Target, the phage gp6-like head-tail connector protein from Peptoanaerobacter stomatis: MFKVDYSYYKNEYGGKLSEGEFRPLCISACSLVDMYTFNRIKSDNVIDEVKNAVCELVDFINARTDEKIISSEKIGQGSVTYDTKYEKSLDNSAYDIVRKHLIHTGLMYRGK

Starting binder, a nanobody (VHH) of 112 residues: EVQLVESGGGLVQAGGSLRLSCVASGIIISLRFMAWYRQPPGNERDWVATIFGGSIYYADSVKGRFTVSRDNAKNTLYLQMNSLEPEDTATYYCWDLYKAIWGQGTLVTVSS

The site is a largely helical surface of the target. The binder's CDR loops meet target Ser28, Leu32, Met35, Leu90 and Asp91, while its framework reaches target Met1 and the loop from Phe38 to Ser43. Numbering runs sequentially along each chain, with no antibody scheme. Every structure and binding outcome here is computed, not measured.

## Mutant 1: positions 33 and 98

With Phe33Tyr in CDR1 and Tyr98Asp in CDR3, the predicted affinity for the target falls. In the starting design, Phe33 rests against target Leu32, while Tyr98 only grazes target Ser28, Ile69 and Leu90. The mutant cannot be placed reliably on the target, so contacts offer no explanation. The starting design remains the incumbent, the best so far.

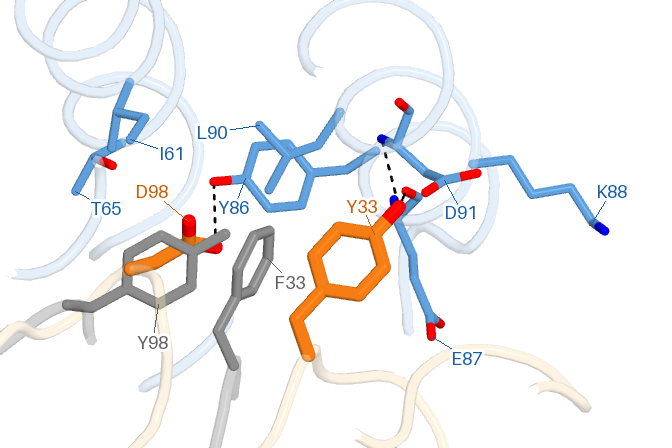
Tyr98Asp and Phe33Tyr with target Ile61, Glu87, Leu90 and Asp91, showing old side chains in gray, new ones in orange and target residues in blue. The close-ups each come from a single predicted structure, whose polar contacts are dashed; the discussion ignores those that don't recur across predictions.

## Mutant 2: positions 52 and 56

The Phe52Trp, Ile56Thr variant is predicted to bind the target far better. Both replacements lie in CDR2. Phe52 touches target Leu90 and Asp91; tryptophan keeps these, extends to target Leu32 and Met35, and hydrogen-bonds to target Glu87. The binder resettles, bringing its Phe33 and Trp95 against target Ser31.

Position 56 makes no lasting contact either way, so the larger ring and its NH donor are the likelier cause, though not tested alone. Both replacements are carried forward.

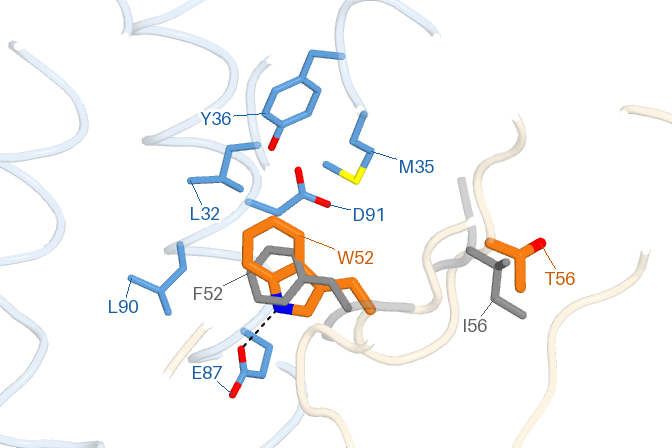
Phe52Trp and Ile56Thr with target Leu32, Met35, Glu87, Leu90 and Asp91.

## Mutant 3: positions 52 and 98

Against the incumbent, Trp52Phe with Tyr98Gln likely loses on binding by a wide margin. Phenylalanine touches only target Glu87 and Asp91, and cannot donate a hydrogen bond. Tyr98 also bonds to target Glu87 in the incumbent, whereas glutamine finds no steady partner. The binder shifts, and losing its polar hold on that glutamate plausibly contributes. Neither replacement is kept.

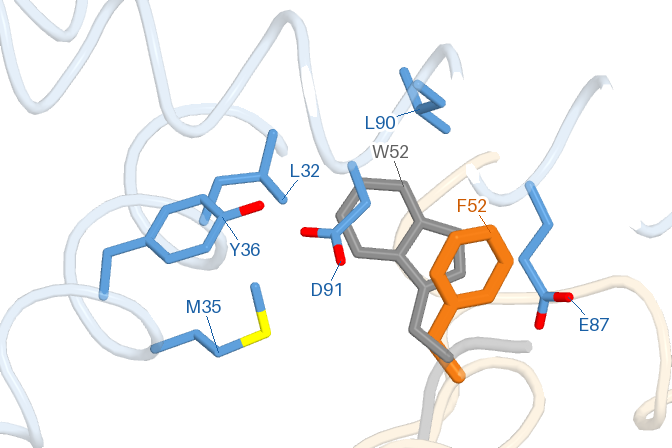
Trp52Phe with target Leu32, Met35, Glu87 and Asp91.

## Mutant 4: positions 58 and 100

Introducing Tyr58His in CDR2 and Ala100Val in CDR3 strongly disfavors predicted binding. Both original residues are peripheral: Tyr58 brushes target Phe38, and Ala100 brushes target Pro24 and Ser28. No dependable arrangement emerges for the mutant, and such light contacts do not explain so large a loss. The incumbent stands.

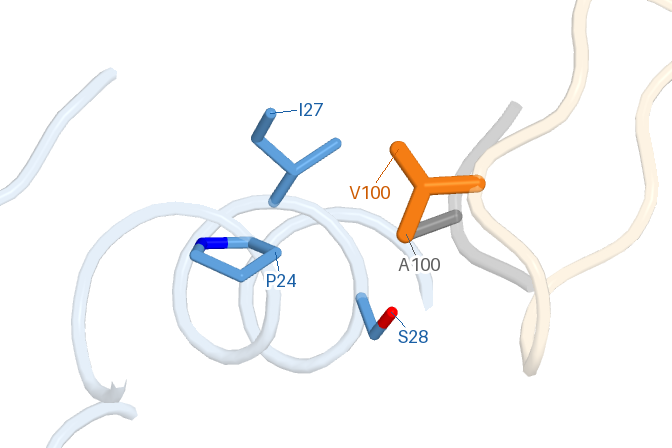
Ala100Val with target Pro24, Ile27 and Ser28.

## Mutant 5: positions 33 and 97

The Phe33Trp, Leu97Val variant should bind the target much less tightly than the incumbent. Tryptophan trades target Ser31 for Asp91. In CDR3, valine keeps the backbone hydrogen bond to target Ser28 but no longer nestles against that residue.

Although binder Tyr98 gains contacts, Trp52 leaves target Leu32, Asp46 loses its salt bridge to target Lys42, and Trp47 loses its backbone bond to target Asn39. A bigger ring and a shorter aliphatic chain may together unseat the binder. Both are discarded.

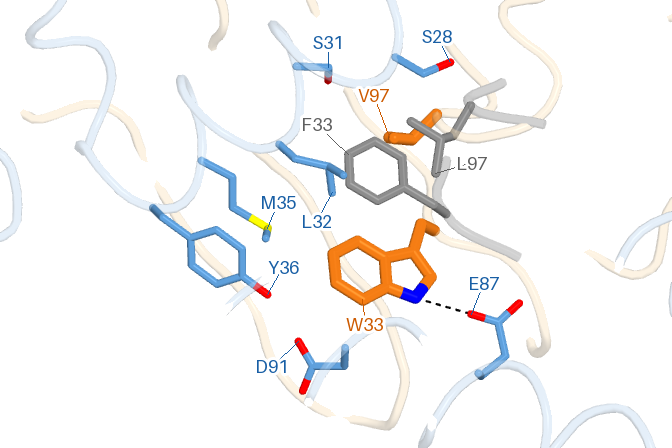
Phe33Trp and Leu97Val with target Ser28, Ser31, Leu32 and Asp91.

## Mutant 6: positions 28, 33, 57 and 98

Bearing Ile28Thr, Phe33Tyr, Tyr57Phe and Tyr98Asp, the binder is predicted to bind more strongly. Tyr33 keeps the ring contacts with target Ser31, Leu32 and Met35, and adds hydrogen bonds to that serine's side chain and backbone. Asp98 exchanges the bond to target Glu87 for a salt bridge with target Lys68. Phe57 stays on target Met35 but lacks the hydroxyl that bonded to target Asp91. Thr28 has no steady contact.

The binder moves, losing framework links to target Asp34, Asn39 and Lys42 and bringing its Arg32 near the like-charged target Lys68. The new polar pairings presumably outweigh these costs, and all four replacements enter the incumbent. The same pair at 33 and 98 loses in mutant 1, so its effect appears to depend on the surrounding residues.

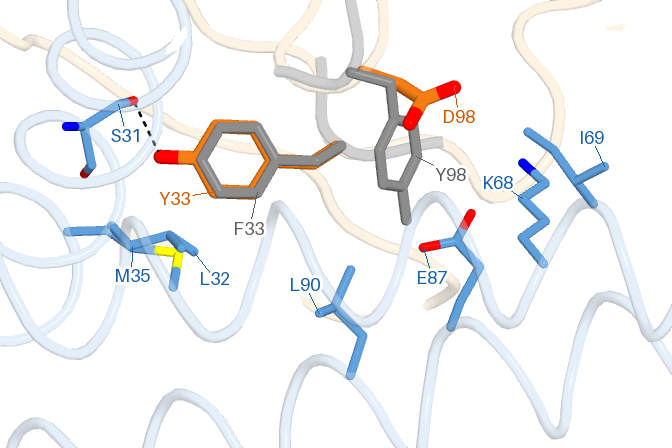
Phe33Tyr and Tyr98Asp with target Ser31, Leu32, Lys68 and Glu87.

## Mutant 7: positions 33 and 52

With Tyr33Leu and Trp52Tyr, the computed affinity falls sharply. Leucine cannot form Tyr33's hydrogen bonds to target Ser31, and tyrosine offers less surface than Trp52 spreads across target Leu32, Met35 and Leu90. These are only possible causes, since the modelled complex is unreliable. Neither replacement is retained.

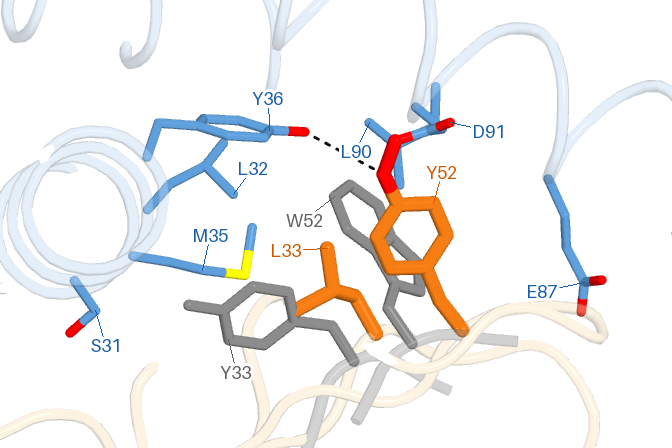
Trp52Tyr and Tyr33Leu with target Ser31, Leu32, Met35 and Glu87.

## Mutant 8: positions 33 and 52

The Tyr33Phe, Trp52Tyr variant is expected to bind far worse. Position 33 keeps a ring this time, though without the hydroxyl that engages target Ser31, and the placement is again uncertain. Aromatic character alone seems insufficient at this pair of positions. The incumbent is unchanged.

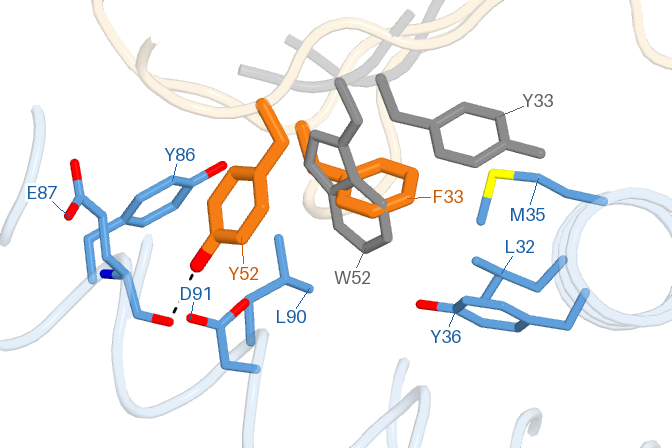
Trp52Tyr and Tyr33Phe with target Leu32, Met35, Glu87 and Leu90.

## Mutant 9: positions 31, 57, 59 and 97

Against the incumbent, the combination of Leu31Tyr, Phe57Lys, Ala59Ser and Leu97Glu likely loses heavily on binding. Leu31 lies against target Asp83 and Thr84, and Ala59 skims the target's Phe38 loop. Phe57 and Leu97 cover target Met35 and Leu32, nonpolar surfaces that ought to suit charges poorly. With no trustworthy complex, the loss cannot be apportioned, and the set is dropped.

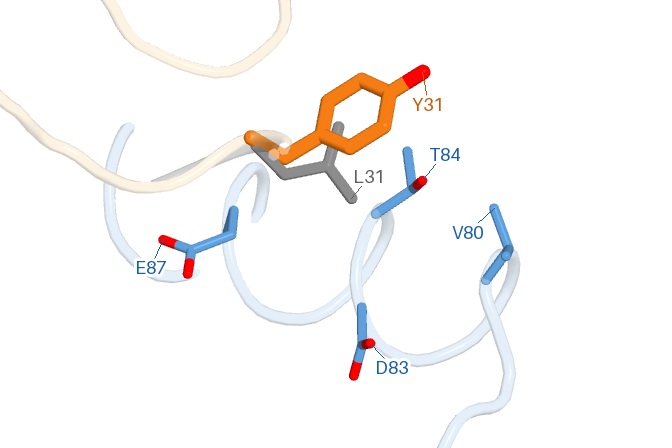
Leu31Tyr, overlaid on the incumbent's pose, with target Val80, Asp83, Thr84 and Glu87.

## Mutant 10: positions 50, 58, 97 and 98

Together, Thr50Gln, Tyr58Leu, Leu97Ile and Asp98His strongly disfavor modelled binding. Histidine removes the negative charge paired with target Lys68, glutamine lengthens a side chain already against target Met35, and isoleucine reshapes the one beside target Leu32. Position 58 is marginal. Any of these could matter, as the mutant finds no convincing fit. None is kept.

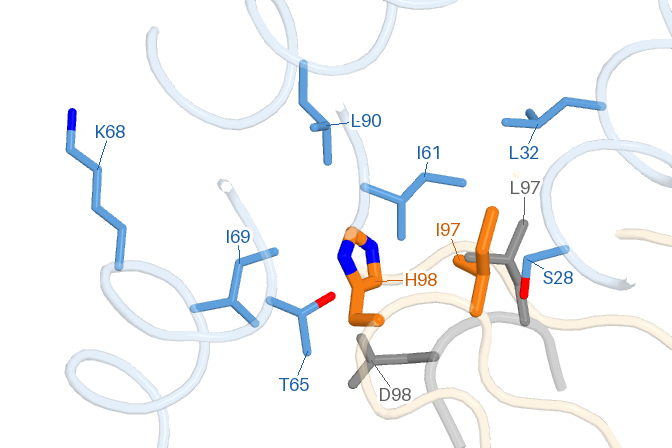
Leu97Ile and Asp98His with target Ser28, Leu32 and Lys68.

## Mutant 11: positions 97 and 100

The Leu97Phe, Ala100Lys variant should bind much less tightly than the incumbent. Both CDR3 side chains grow, one facing target Ser28 and Leu32, the other near target Pro24. Crowding against this helix is conceivable, but the structure is too uncertain to show it. The incumbent holds.

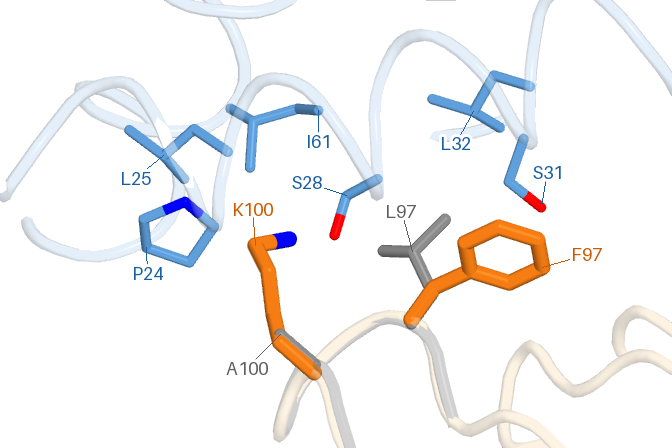
Leu97Phe and Ala100Lys, superimposed on the incumbent's pose, with target Pro24, Ser28 and Leu32.

## Mutant 12: positions 52 and 97

Bearing Trp52Phe and Leu97Ile, the binder is predicted to bind much less strongly. Isoleucine reproduces leucine's contacts with target Ser28 and Leu32. Phenylalanine still touches target Met35, Leu90 and Asp91, but loses target Leu32 and the hydrogen bond to target Glu87. That points toward position 52, although isoleucine's different branching may also cost something. Both are set aside.

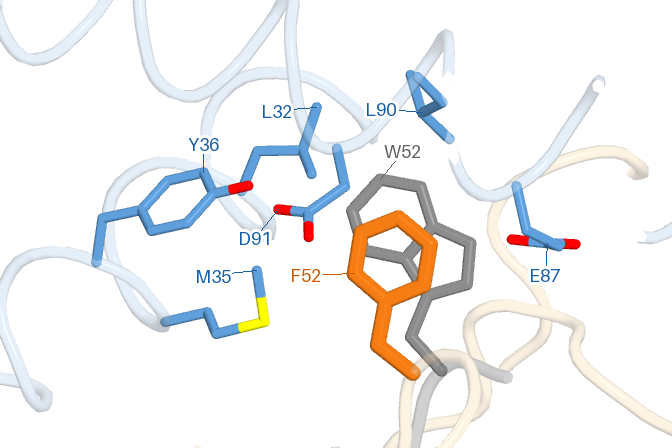
Trp52Phe with target Leu32, Met35, Glu87 and Leu90.

## Mutant 13: positions 52, 57, 97 and 100

With Trp52Phe, Phe57Tyr, Leu97Ile and Ala100Asn, the expected affinity drops steeply. This mutant repeats the previous pair, returns a hydroxyl to the ring on target Met35, and puts an amide near target Pro24. The additions bring no rescue, and with the complex poorly defined, their own effects remain unknown. The incumbent stays.

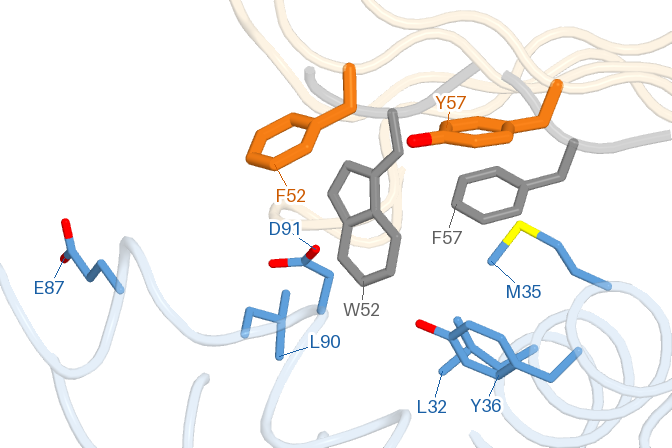
Trp52Phe and Phe57Tyr with target Met35, Glu87, Leu90 and Asp91.

## Mutant 14: positions 32 and 52

The Arg32Ser, Trp52Phe variant binds far worse in the prediction. Serine in CDR1 removes the positive charge near target Lys68, which should help, and framework bonds to target Asp34 and Asn39 return. However, Phe52 touches only target Met35, binder Leu31 leaves target Thr84, and binder Lys63 approaches the like-charged target Arg110. Any electrostatic relief seems too small to make up for the tryptophan. Neither replacement survives.

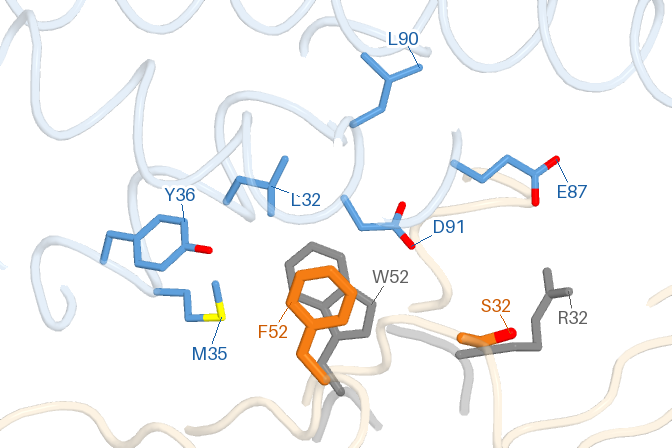
Trp52Phe and Arg32Ser with target Leu32, Met35, Glu87 and Asp91.

## Mutant 15: positions 31 and 57

Against the incumbent, Leu31Tyr with Phe57Tyr likely wins on binding. Tyr31 keeps contact with target Asp83 but not Thr84. Tyr57 stays on target Met35 and regains its hydrogen bond to target Asp91. In the framework, Tyr37 and Trp47 recover their bonds to target Asp34 and Asn39, while Asp60 loses a backbone bond to target Phe38.

The restored hydroxyl is an appealing explanation, but the pair is not separated. Both are carried forward, although each appears in a losing combination, in mutant 9 or 13.

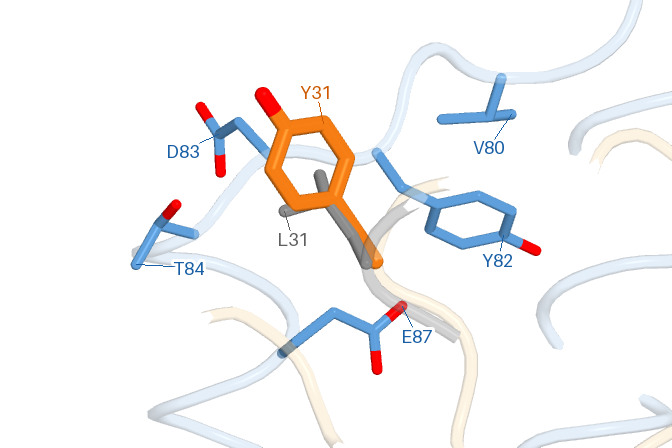
Leu31Tyr with target Tyr82, Asp83, Thr84 and Glu87.

## Mutant 16: positions 52 and 95

Introducing Trp52Arg and Trp95Ser greatly disfavors computed binding. Arginine might seem suited to target Glu87 and Asp91, but Trp52 also covers the nonpolar target Leu32, Met35 and Leu90. In CDR3, serine removes the ring lying against target Ile27 and Ser31. No credible complex results, perhaps because so much packing surface is gone. The incumbent remains.

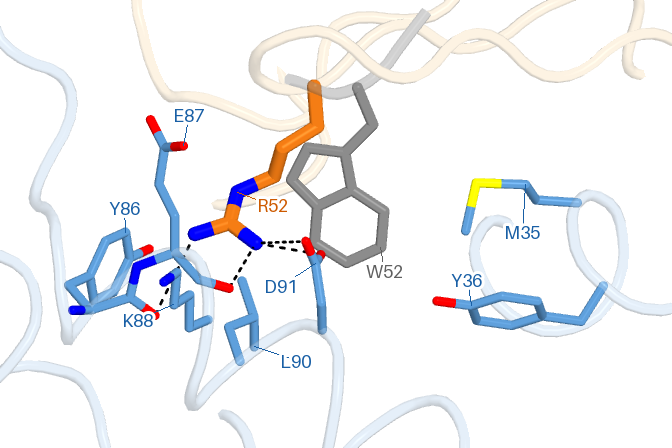
Trp52Arg with target Met35, Glu87, Leu90 and Asp91.

## Mutant 17: positions 33 and 54

The Tyr33Trp, Gly54Asn variant should bind less tightly than the incumbent. Tryptophan still touches target Ser31, Leu32 and Met35 but forms no hydrogen bond to the serine, from which binder Trp95 also withdraws. Position 54 in CDR2 merely grazes target Thr84 either way. This suggests that the hydroxyl is worth more than added bulk at 33. Neither replacement is adopted.

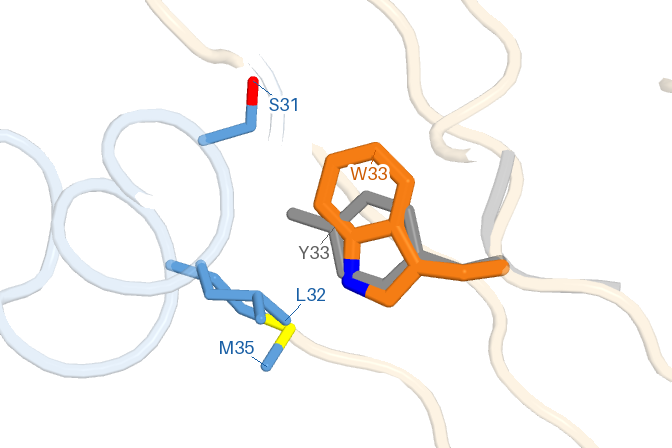
Tyr33Trp with target Ser31, Leu32 and Met35.

## Mutant 18: positions 31 and 97

Bearing Tyr31Asp and Leu97Gly, the binder is expected to bind far less strongly. Aspartate would bring a negative charge beside target Asp83, and glycine removes the side chain resting on target Ser28 and Leu32. Repulsion and lost packing are both plausible, but the mutant's position on the target is unresolved. Both are rejected.

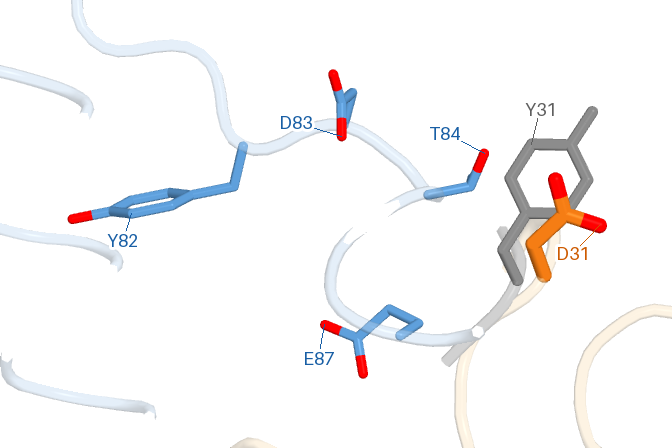
Tyr31Asp with target Asp83, Thr84 and Glu87.

## Mutant 19: positions 31, 33, 52 and 100

With Tyr31Leu, Tyr33Phe, Trp52Phe and Ala100Asn, the predicted affinity falls a long way. The first three restore starting residues, removing the groups that hydrogen-bond to target Ser31 and Glu87, while asparagine enlarges a residue now touching target Pro24. No reliable structure is available to separate these effects, and the incumbent is retained.

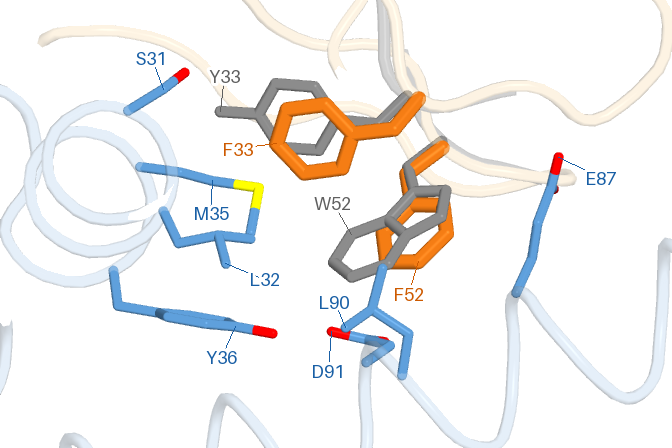
Trp52Phe and Tyr33Phe with target Ser31, Leu32, Met35 and Glu87.

## What the target wants

The best design overall is mutant 15: EVQLVESGGGLVQAGGSLRLSCVASGITISYRYMAWYRQPPGNERDWVATIWGGSTYYADSVKGRFTVSRDNAKNTLYLQMNSLEPEDTATYYCWDLDKAIWGQGTLVTVSS

It carries Ile28Thr, Leu31Tyr, Phe33Tyr, Phe52Trp, Ile56Thr and Tyr98Asp. Its interface is modelled with confidence, and it is predicted to bind far better than the starting design.

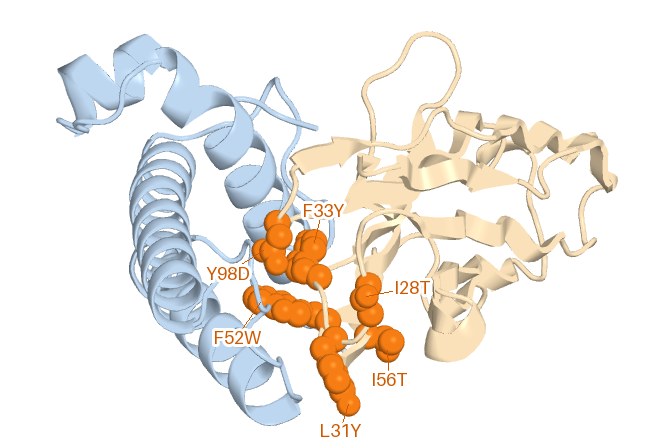
The final complex, with the target in pale blue, the binder in pale orange and side chains differing from the start as orange spheres.

The predictions favor aromatic side chains that cover the target's Leu32 and Met35 patch while hydrogen-bonding to its polar rim: Trp52 to target Glu87, Tyr33 to target Ser31, and Tyr57 to target Asp91. Trp52 has the strongest support, since every mutant that removes it loses heavily, though always alongside other replacements.

In CDR3, they favor leucine at 97 against target Ser28 and Leu32, tryptophan at 95 against target Ile27, an acid at 98 facing target Lys68, and a small alanine at 100. The framework contacts, notably Tyr37, Trp47 and the salt bridges from Asp46 and Asp60 to target Lys42 and Arg40, are untested but present in the best design. Tyr31 has weaker support, and Thr28 and Thr56 may simply be passengers.

Judging from these combined replacements, the things to avoid are any other residue tried at 52 or 97, tryptophan or loss of the hydroxyl at 33, added bulk at 100, and new charges against the nonpolar patch.